Designing a minibinder for bacterial E2 family protein E

How can a small helical protein grip a surface where acidic side chains crowd around a few hydrophobic ones? Burying a charge costs hydration, so a binder must weigh pairing charges against covering nonpolar surface. That is the problem this site on E2 family protein E poses.

Target: MTLRRQFDLLPVDHEFLDEYGLSWETIVDGSQWVLIHDLPTPHGYNHTRVTAAIRIETGYPNTELNMVYFFPALARIDGKPIGATEAQQALDGKTYQRWSRHRTGENPWKIGRDHLGTHVILIEDWLEREFEKCPLA

Starting binder, 94 residues: DDDDDRDDDFRLILRAIRLLRRLLRRVRMGGDDDDSPRDIRRIRAIRRFIKRLFDEMASENGKDDRFDEAKKLYDEVDDDVDNLDRRDLKPDPS

Computed backbone of the complex, before any changes:
């Protein structure tokens, strides 16, 4: 099984993904996407592992990365909704769940500092924070 | 401005330390499952990433008390990562 490499990442991003240690791909499907496979999820979600997809924006790294897209779709095991996850994205022959999360005034995208790796860390934090803000029943 | 930049770095570092603690907990509780080697690699990558952020911040912000607090938290987790490496230096032959 061959991992797809359909566009070049920045050297710092390629190095981060290799060191991070999950299988990853770069694909072109309307946009340029990074797929990170078998990402473990915290306790409380309906799946223990997901693929996380990240759209590489035109102008990145001078343009911020936004949101994350999961397959299969994540839901809480207690049935409570996860905010701003109702949108869907057709991608790689699958229907990904979009998590609409953005940089804020407290954590703005900083050109020269922020890269794919900082966004991946933020995604992991978004997954954890769901249960901090709304504890599992 | 420079103060805002320092605040953002601090929050990013704390998020990364929190993640690292949770990954370490998962490895410690997971026993012999197939995911431990991948989690250990992620732990090492995140530690290296945090150290790079500290080095960048230290050159800009060496007197910030929040930076000192984050450093203490990181040192605790860094010790835990080192202990994990020693535990996993001699895996079972297979």
């Amino acid at each position: 099984m061959t991992l797809r490499r359909q566009f070049d990442l920045l050297p710092v991003d390629h190095e981060f993904l290799d060191e991070y240690g999950l299988s990853w791909e770069t694909i072109v499907d309307g946009s340029q996407w990074v797929l990170i496979h078998d990402l473990p999820t915290p306790h409380g979600y309906n799946h223990t592992r997901v693929t996380a997809a990240i759209r590489i924006e035109t102008g990145y790294p001078n343009t911020e990365l936004n949101m994350v897209y999961f397959f299969p779709a994540l839901a809480r095991i207690d049935g409570k909704p996860i905010g701003a996850t109702e949108a869907q994205q057709a991608l790689d022959g699958k229907t990904y769940q979009r998590w609409s999360r953005h940089r804020t005034g407290e954590n703005p995208w900083k050109i020269g500092r922020d890269h794919l790796g900082t966004h991946v860390i933020l995604i992991e934090d978004w997954l954890e924070r769901e249960f901090e803000k709304c504890p599992l029943a | 401005d420079d103060d805002d930049d320092r605040d953002d770095d601090f929050r990013l570092i704390l998020r990364a330390i929190r993640l690292l603690r949770r990954l370490l907990r998962r490895v410690r509780m997971g026993g012999d499952d197939d995911d431990s080697p991948r989690d250990i690699r992620r732990i090492r990558a995140i530690r290296r990433f945090i150290k790079r952020l500290f080095d960048e911040m230290a050159s800009e912000n060496g007197k910030d008390d929040r930076f000192d607090e984050a450093k203490k938290l990181y040192d605790e987790v860094d010790d835990d990562v080192d202990n994990l490496d020693r535990r996993d230096l001699k895996p079972d032959p297979s």

All structures and binding effects here are computed predictions, not experimental findings. Each mutant is made from and compared with the parent sequence, the best design so far. Residues are the binder's unless marked as the target's.

Q: Loop residue D35 pairs with target R49. In helix 2, R41 hydrogen-bonds to target D18's backbone, while R42 lies against target Y20, L22 and P40 and pairs with E124. Could D35N, R41H and R42L tighten the predicted hold?

A: No, it loosens, and no reliable pose emerges. Losing charges that formed salt bridges may be responsible.

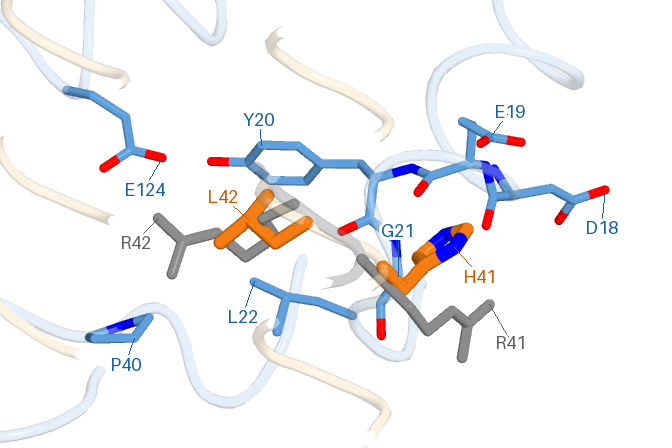
R42L and R41H overlaid on the parent pose near target D18, Y20 and E124, with old side chains gray, new ones orange and target residues blue. Dashes in these pictures mark polar contacts in a single prediction; some don't hold up in repeat predictions, and the text doesn't count them.

Q: R22 in helix 1 pairs with target E128. In helix 2, R38 meets target L22 and D38, and A45 touches target E19. With R22P, R38M and A45D, is attachment predicted to improve?

A: No, it weakens, and placement is uncertain. Proline probably disrupts the helix, and aspartate may repel target E19.

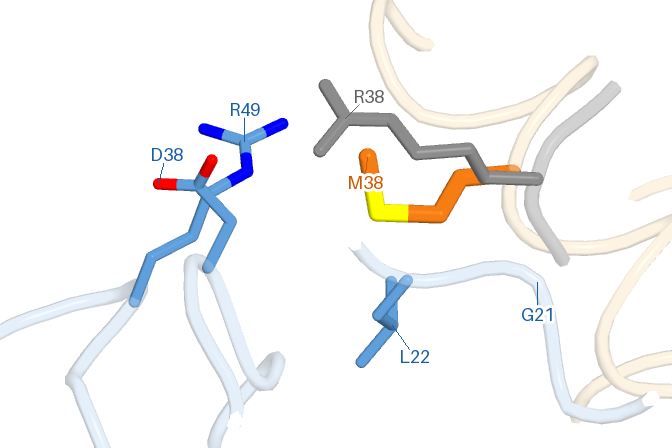
R38M near target L22, D38 and R49.

Q: R41 bonds to target D18's backbone, and R48 in helix 2 pairs with target E19. Does R41E with R48L at least match the parent's predicted binding?

A: No, it falls short, without a dependable pose. Both mutations remove positive charge beside acidic target residues, a plausible cost.

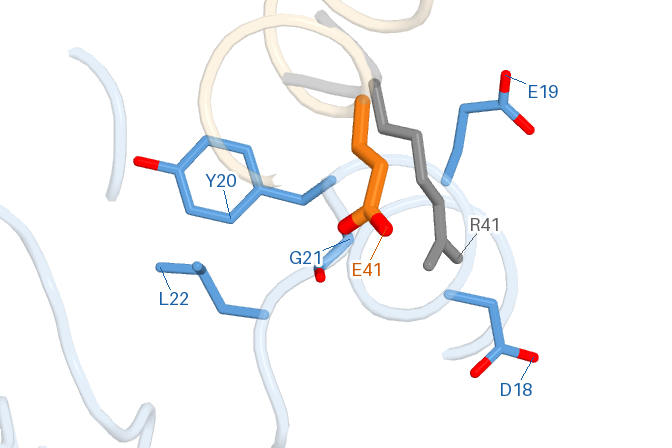
R41E overlaid on the parent pose near target D18 and E19.

Q: R22, R42 and R48 pair with target E128, E124 and E19, respectively. What is the predicted effect of R22K, R42E and R48F?

A: Negative. The model cannot settle on a pose. Placing glutamate opposite target E124 is a likely contributor.

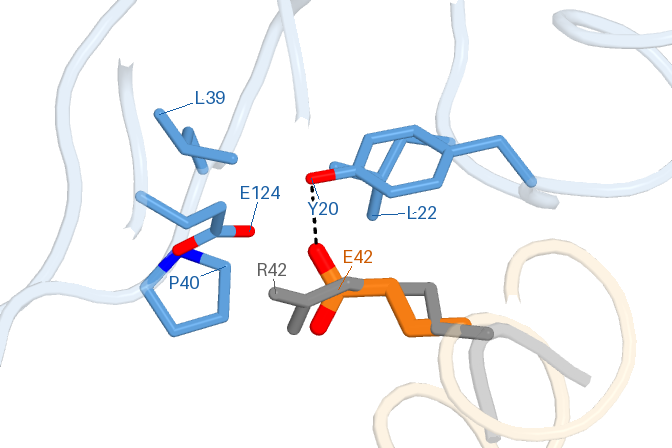
R42E near target Y20, L22 and E124.

Q: D35 pairs with target R49, R41 bonds to target D18, and D68 in helix 3 has no lasting contact. Could D35E, R41S and D68K tighten the modelled grip?

A: Yes, it tightens. E35 keeps the salt bridge, S41 hydrogen-bonds to target Y20's backbone, and K68 remains uninvolved. A small polar residue may suit position 41, though no mutation is isolated. This becomes the parent sequence.

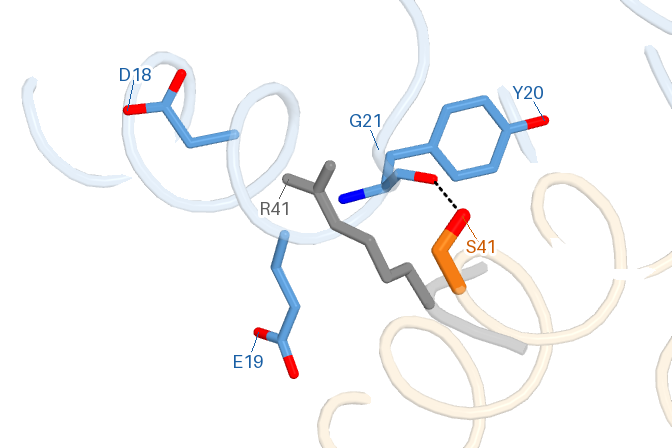
R41S near target D18 and Y20.

Q: R38 rests on target L22 and R49, S41 bonds to target Y20, and R42 reaches from Y20 to target E124. After R38K, S41H and R42W, should the model show better attachment?

A: No, far poorer, with no trustworthy pose. Tryptophan may be too bulky, and it cannot replace arginine's charge.

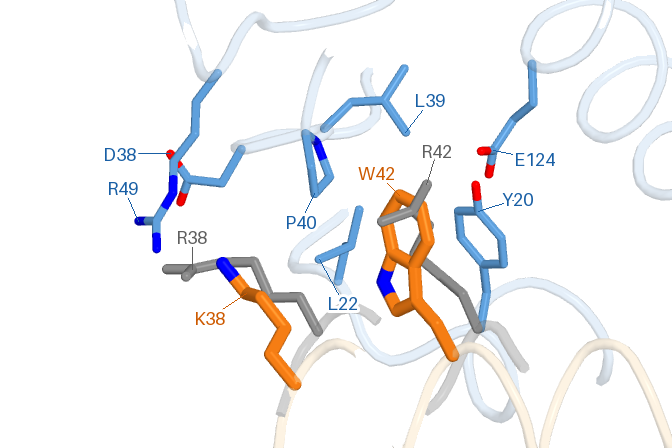
R42W and R38K near target L22, D38 and E124.

Q: D8 in helix 1 touches target P108, D39 in helix 2 grazes target P40, and R42 pairs with target E124. Does the D8F, D39E, R42Y mutant reach the parent's predicted standard?

A: No, it falls far short, and its placement is unresolved. Losing R42's salt bridge is again a suspect.

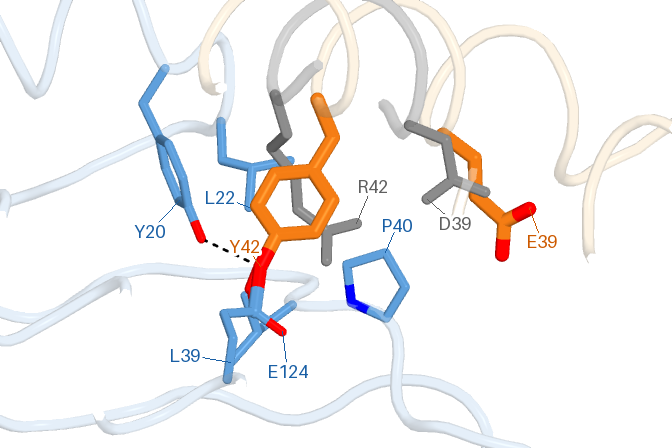
R42Y and D39E near target Y20, P40 and E124.

Q: R15 in helix 1 touches target L122 and pairs with D125, close to the target's positive R129. R22 pairs with target E128 and E132. What is the predicted effect of R15K and R22Q?

A: Positive. K15 retains target D125, while Q22 lies against target E128 and hydrogen-bonds to E132. R42 also gains target L39. Position 22 apparently needs no charge. Both mutations carry forward.

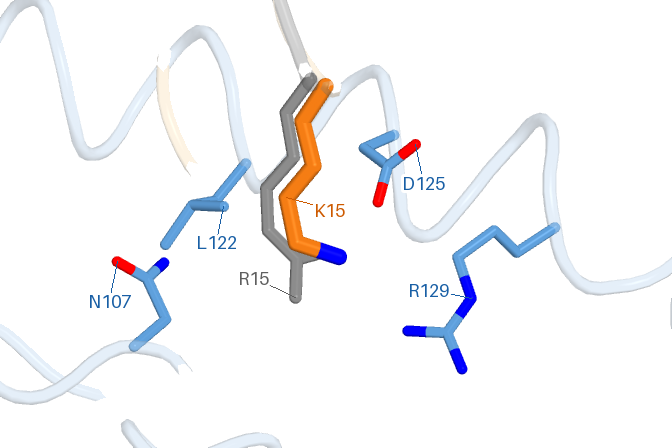
R15K near target L122, D125 and R129.

Q: Q22 contacts target E128 and E132, loop residue D34 brushes target R49, and R48 pairs with target E19. Could Q22I, D34S and R48K give a tighter computed hold?

A: Yes, a tighter one. I22 loses the hydrogen bond but still leans on target E128, S34 has no lasting contact, and K48 pairs with target E15 as well as E19. That added pairing may help. The mutant becomes the parent sequence.

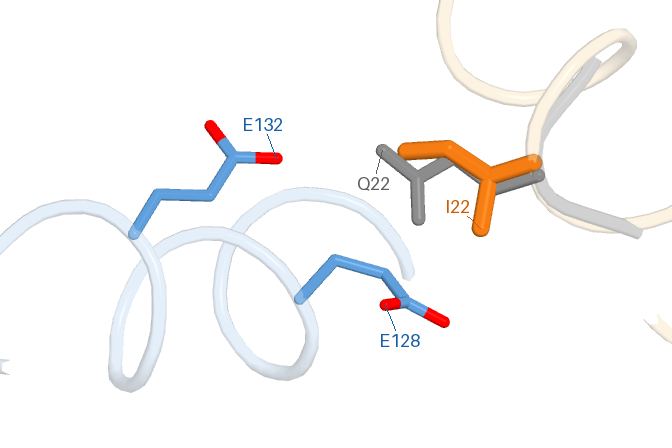
Q22I near target E128 and E132.

Q: F49 in helix 2 sits on target T118 and I121; D33 in the loop and P91 in helix 4 have no lasting contacts. Is attachment predicted to improve after D33L, F49V and P91A?

A: Yes, it improves. V49 meets target F16, G117 and I121, while L33 and A91 stay uninvolved. A45 gains target F16, L53 gains target R113, and the backbone bond to target Y20 passes from S41 to R42. The smaller valine may let helix 2 settle closer. All three mutations are kept.

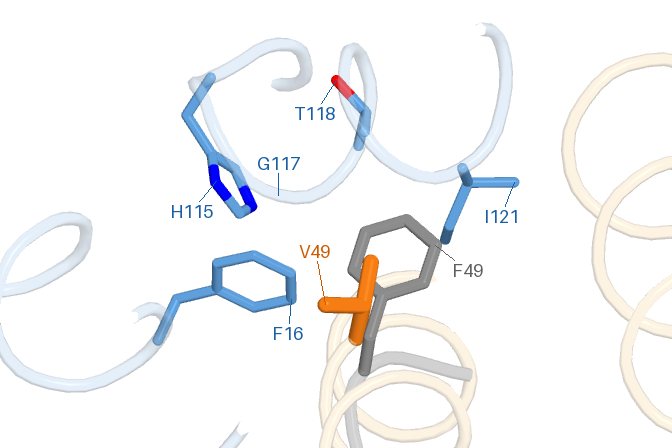
F49V near target F16, G117 and I121.

Q: D9 in helix 1 pairs with target K110 and R113, R42 pairs with target E124, and V49 touches target F16. Do D9Q, R42M and V49L at least preserve predicted binding?

A: No, it drops. Q9 only skims target R113, M42 keeps target Y20 and P40 but loses L22 and E124, and L49 trades target F16 for T118. The lost salt bridges probably matter.

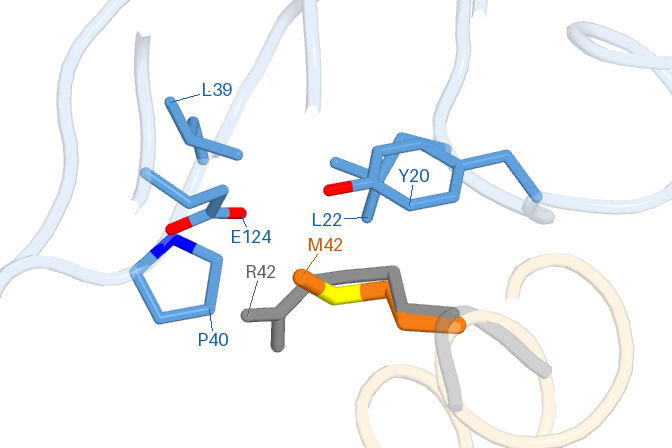
R42M near target Y20, P40 and E124.

Q: In helix 1, R18 pairs with target D125 and E132, and R26 with target E128. V81 in helix 3 has no lasting contact. What is the computed effect of R18K, R26A and V81A?

A: Strongly negative. K18 preserves its pairings, while neither alanine engages the target. Losing R26's salt bridge is the likeliest explanation, though V81A could affect the fold.

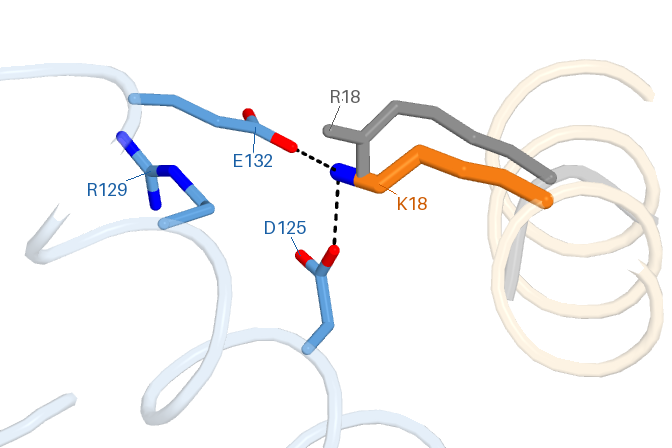
R18K near target D125, R129 and E132.

Q: R11 in helix 1 bonds to target E106's backbone, R26 pairs with target E128, and A45 nestles against target F16, E19 and Y20. Could R11L, R26I and A45S tighten the predicted hold?

A: No, it is much looser. L11 touches target E106 without the hydrogen bond, I26 disengages, and S45 bonds to target F16's backbone. The case for R26 grows, though it remains indirect.

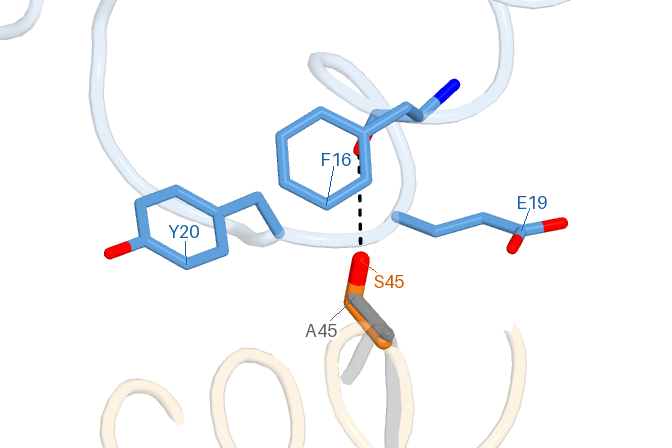
A45S near target F16, E19 and Y20.

Q: K15 and R18 both pair with target D125, and R42 with target E124. After K15G, R18K and R42W, is better attachment predicted?

A: No, much worse, and no credible pose remains. Glycine may destabilize helix 1, and both it and tryptophan forfeit salt bridges.

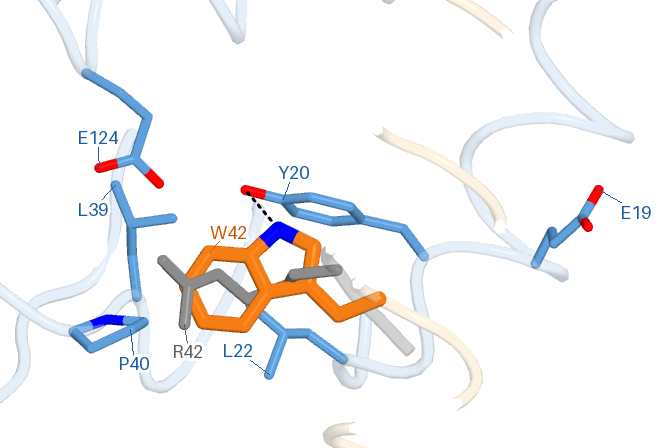
R42W near target Y20, L22 and E124.

Q: I22 leans on target E128, and E56 in helix 2 grazes target G112. Does I22R with E56M clear the parent's predicted bar?

A: Yes, it roughly matches it. R22 adds pairings with target D125 and E132, and M56 touches target R113. Dehydration costs may offset the new salt bridges. The parent sequence stays.

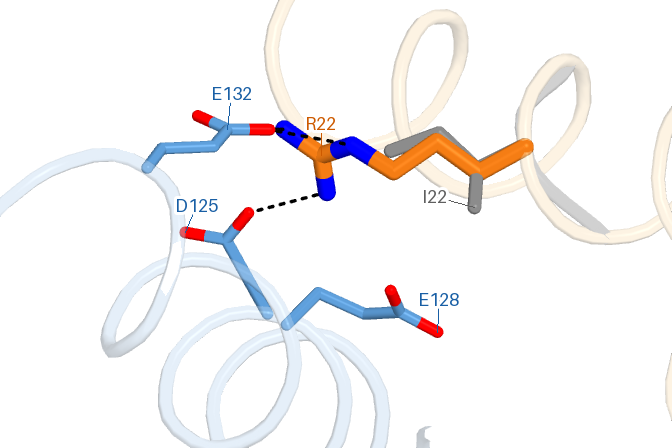
I22R near target D125, E128 and E132.

Q: In helix 1, D5 makes a backbone hydrogen bond to target K110, D8 contacts target P108 and R113, and L12 touches target R113. What is the predicted effect of D5E, D8M and L12I?

A: Neutral. E5 disengages, M8 spreads over target G105, E106 and P108, and I12 moves to target T118 and L122. New packing may balance lost hydrogen bonds. The parent sequence is unchanged.

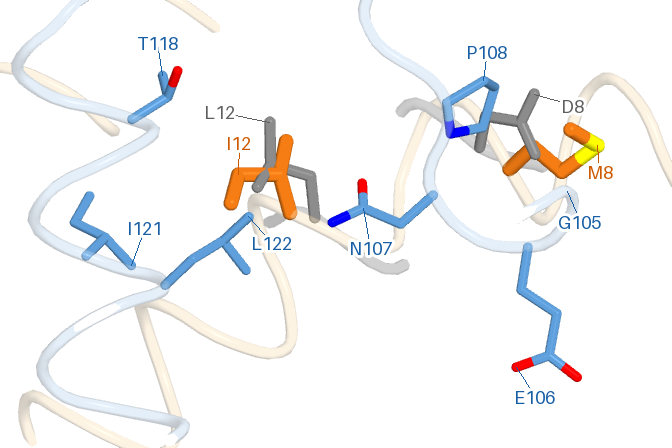
D8M and L12I near target P108, T118 and L122.

Q: L19 in helix 1 lies against target I121 and E124, and R42 also engages E124. Could L19Y and R42N tighten the modelled hold?

A: No, it is far looser, with no clear pose. Tyrosine may crowd the interface, while asparagine lacks arginine's reach and charge.

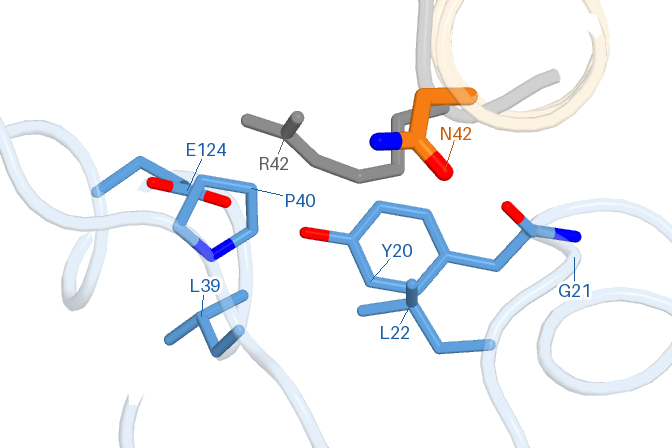
R42N near target Y20, L22 and E124.

Q: L19 and helix 2's I46 both cover target I121. With L19V and I46A, is attachment predicted to improve?

A: No, it declines. V19 keeps its partners and adds target D125, but A46 hardly reaches target I121. The smaller side chains probably leave a gap.

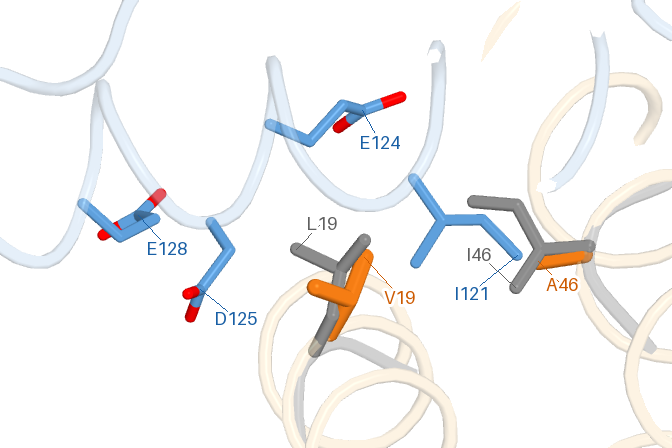
L19V and I46A near target I121, E124 and D125.

The best design carries R15K, R22I, D33L, D34S, D35E, R41S, R48K, F49V, D68K and P91A. It has a confidently modelled interface and is predicted to bind far better than the start.

Final binder: DDDDDRDDDFRLILKAIRLLRILLRRVRMGGDLSESPRDISRIRAIRKVIKRLFDEMASENGKDDRFKEAKKLYDEVDDDVDNLDRRDLKADPS

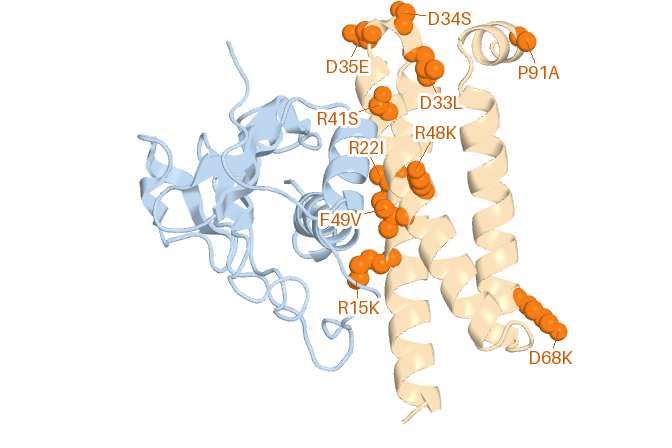
The final complex, with the target pale blue, the binder pale orange and changed side chains as orange spheres.

What does this target want? The predictions favor two helices presenting a hydrophobic center ringed by matched charges, though mutations tested together leave individual credit uncertain. L19, I46 and V49 supply aliphatic cover for target I121, with small A45 against target F16 and Y20. R42 combines packing on target Y20, L22 and P40 with a salt bridge to E124, and every mutant replacing it fares worse. Positive side chains suit positions 15, 18, 26 and 48, facing target D125, E132, E128, E15 and E19, while acidic D9 suits target K110 and R113. Position 22 accepts isoleucine or arginine. The predictions discourage replacing R42 or R26, removing the charge at 48, shrinking L19 and I46 together, and putting proline or glycine into helix 1.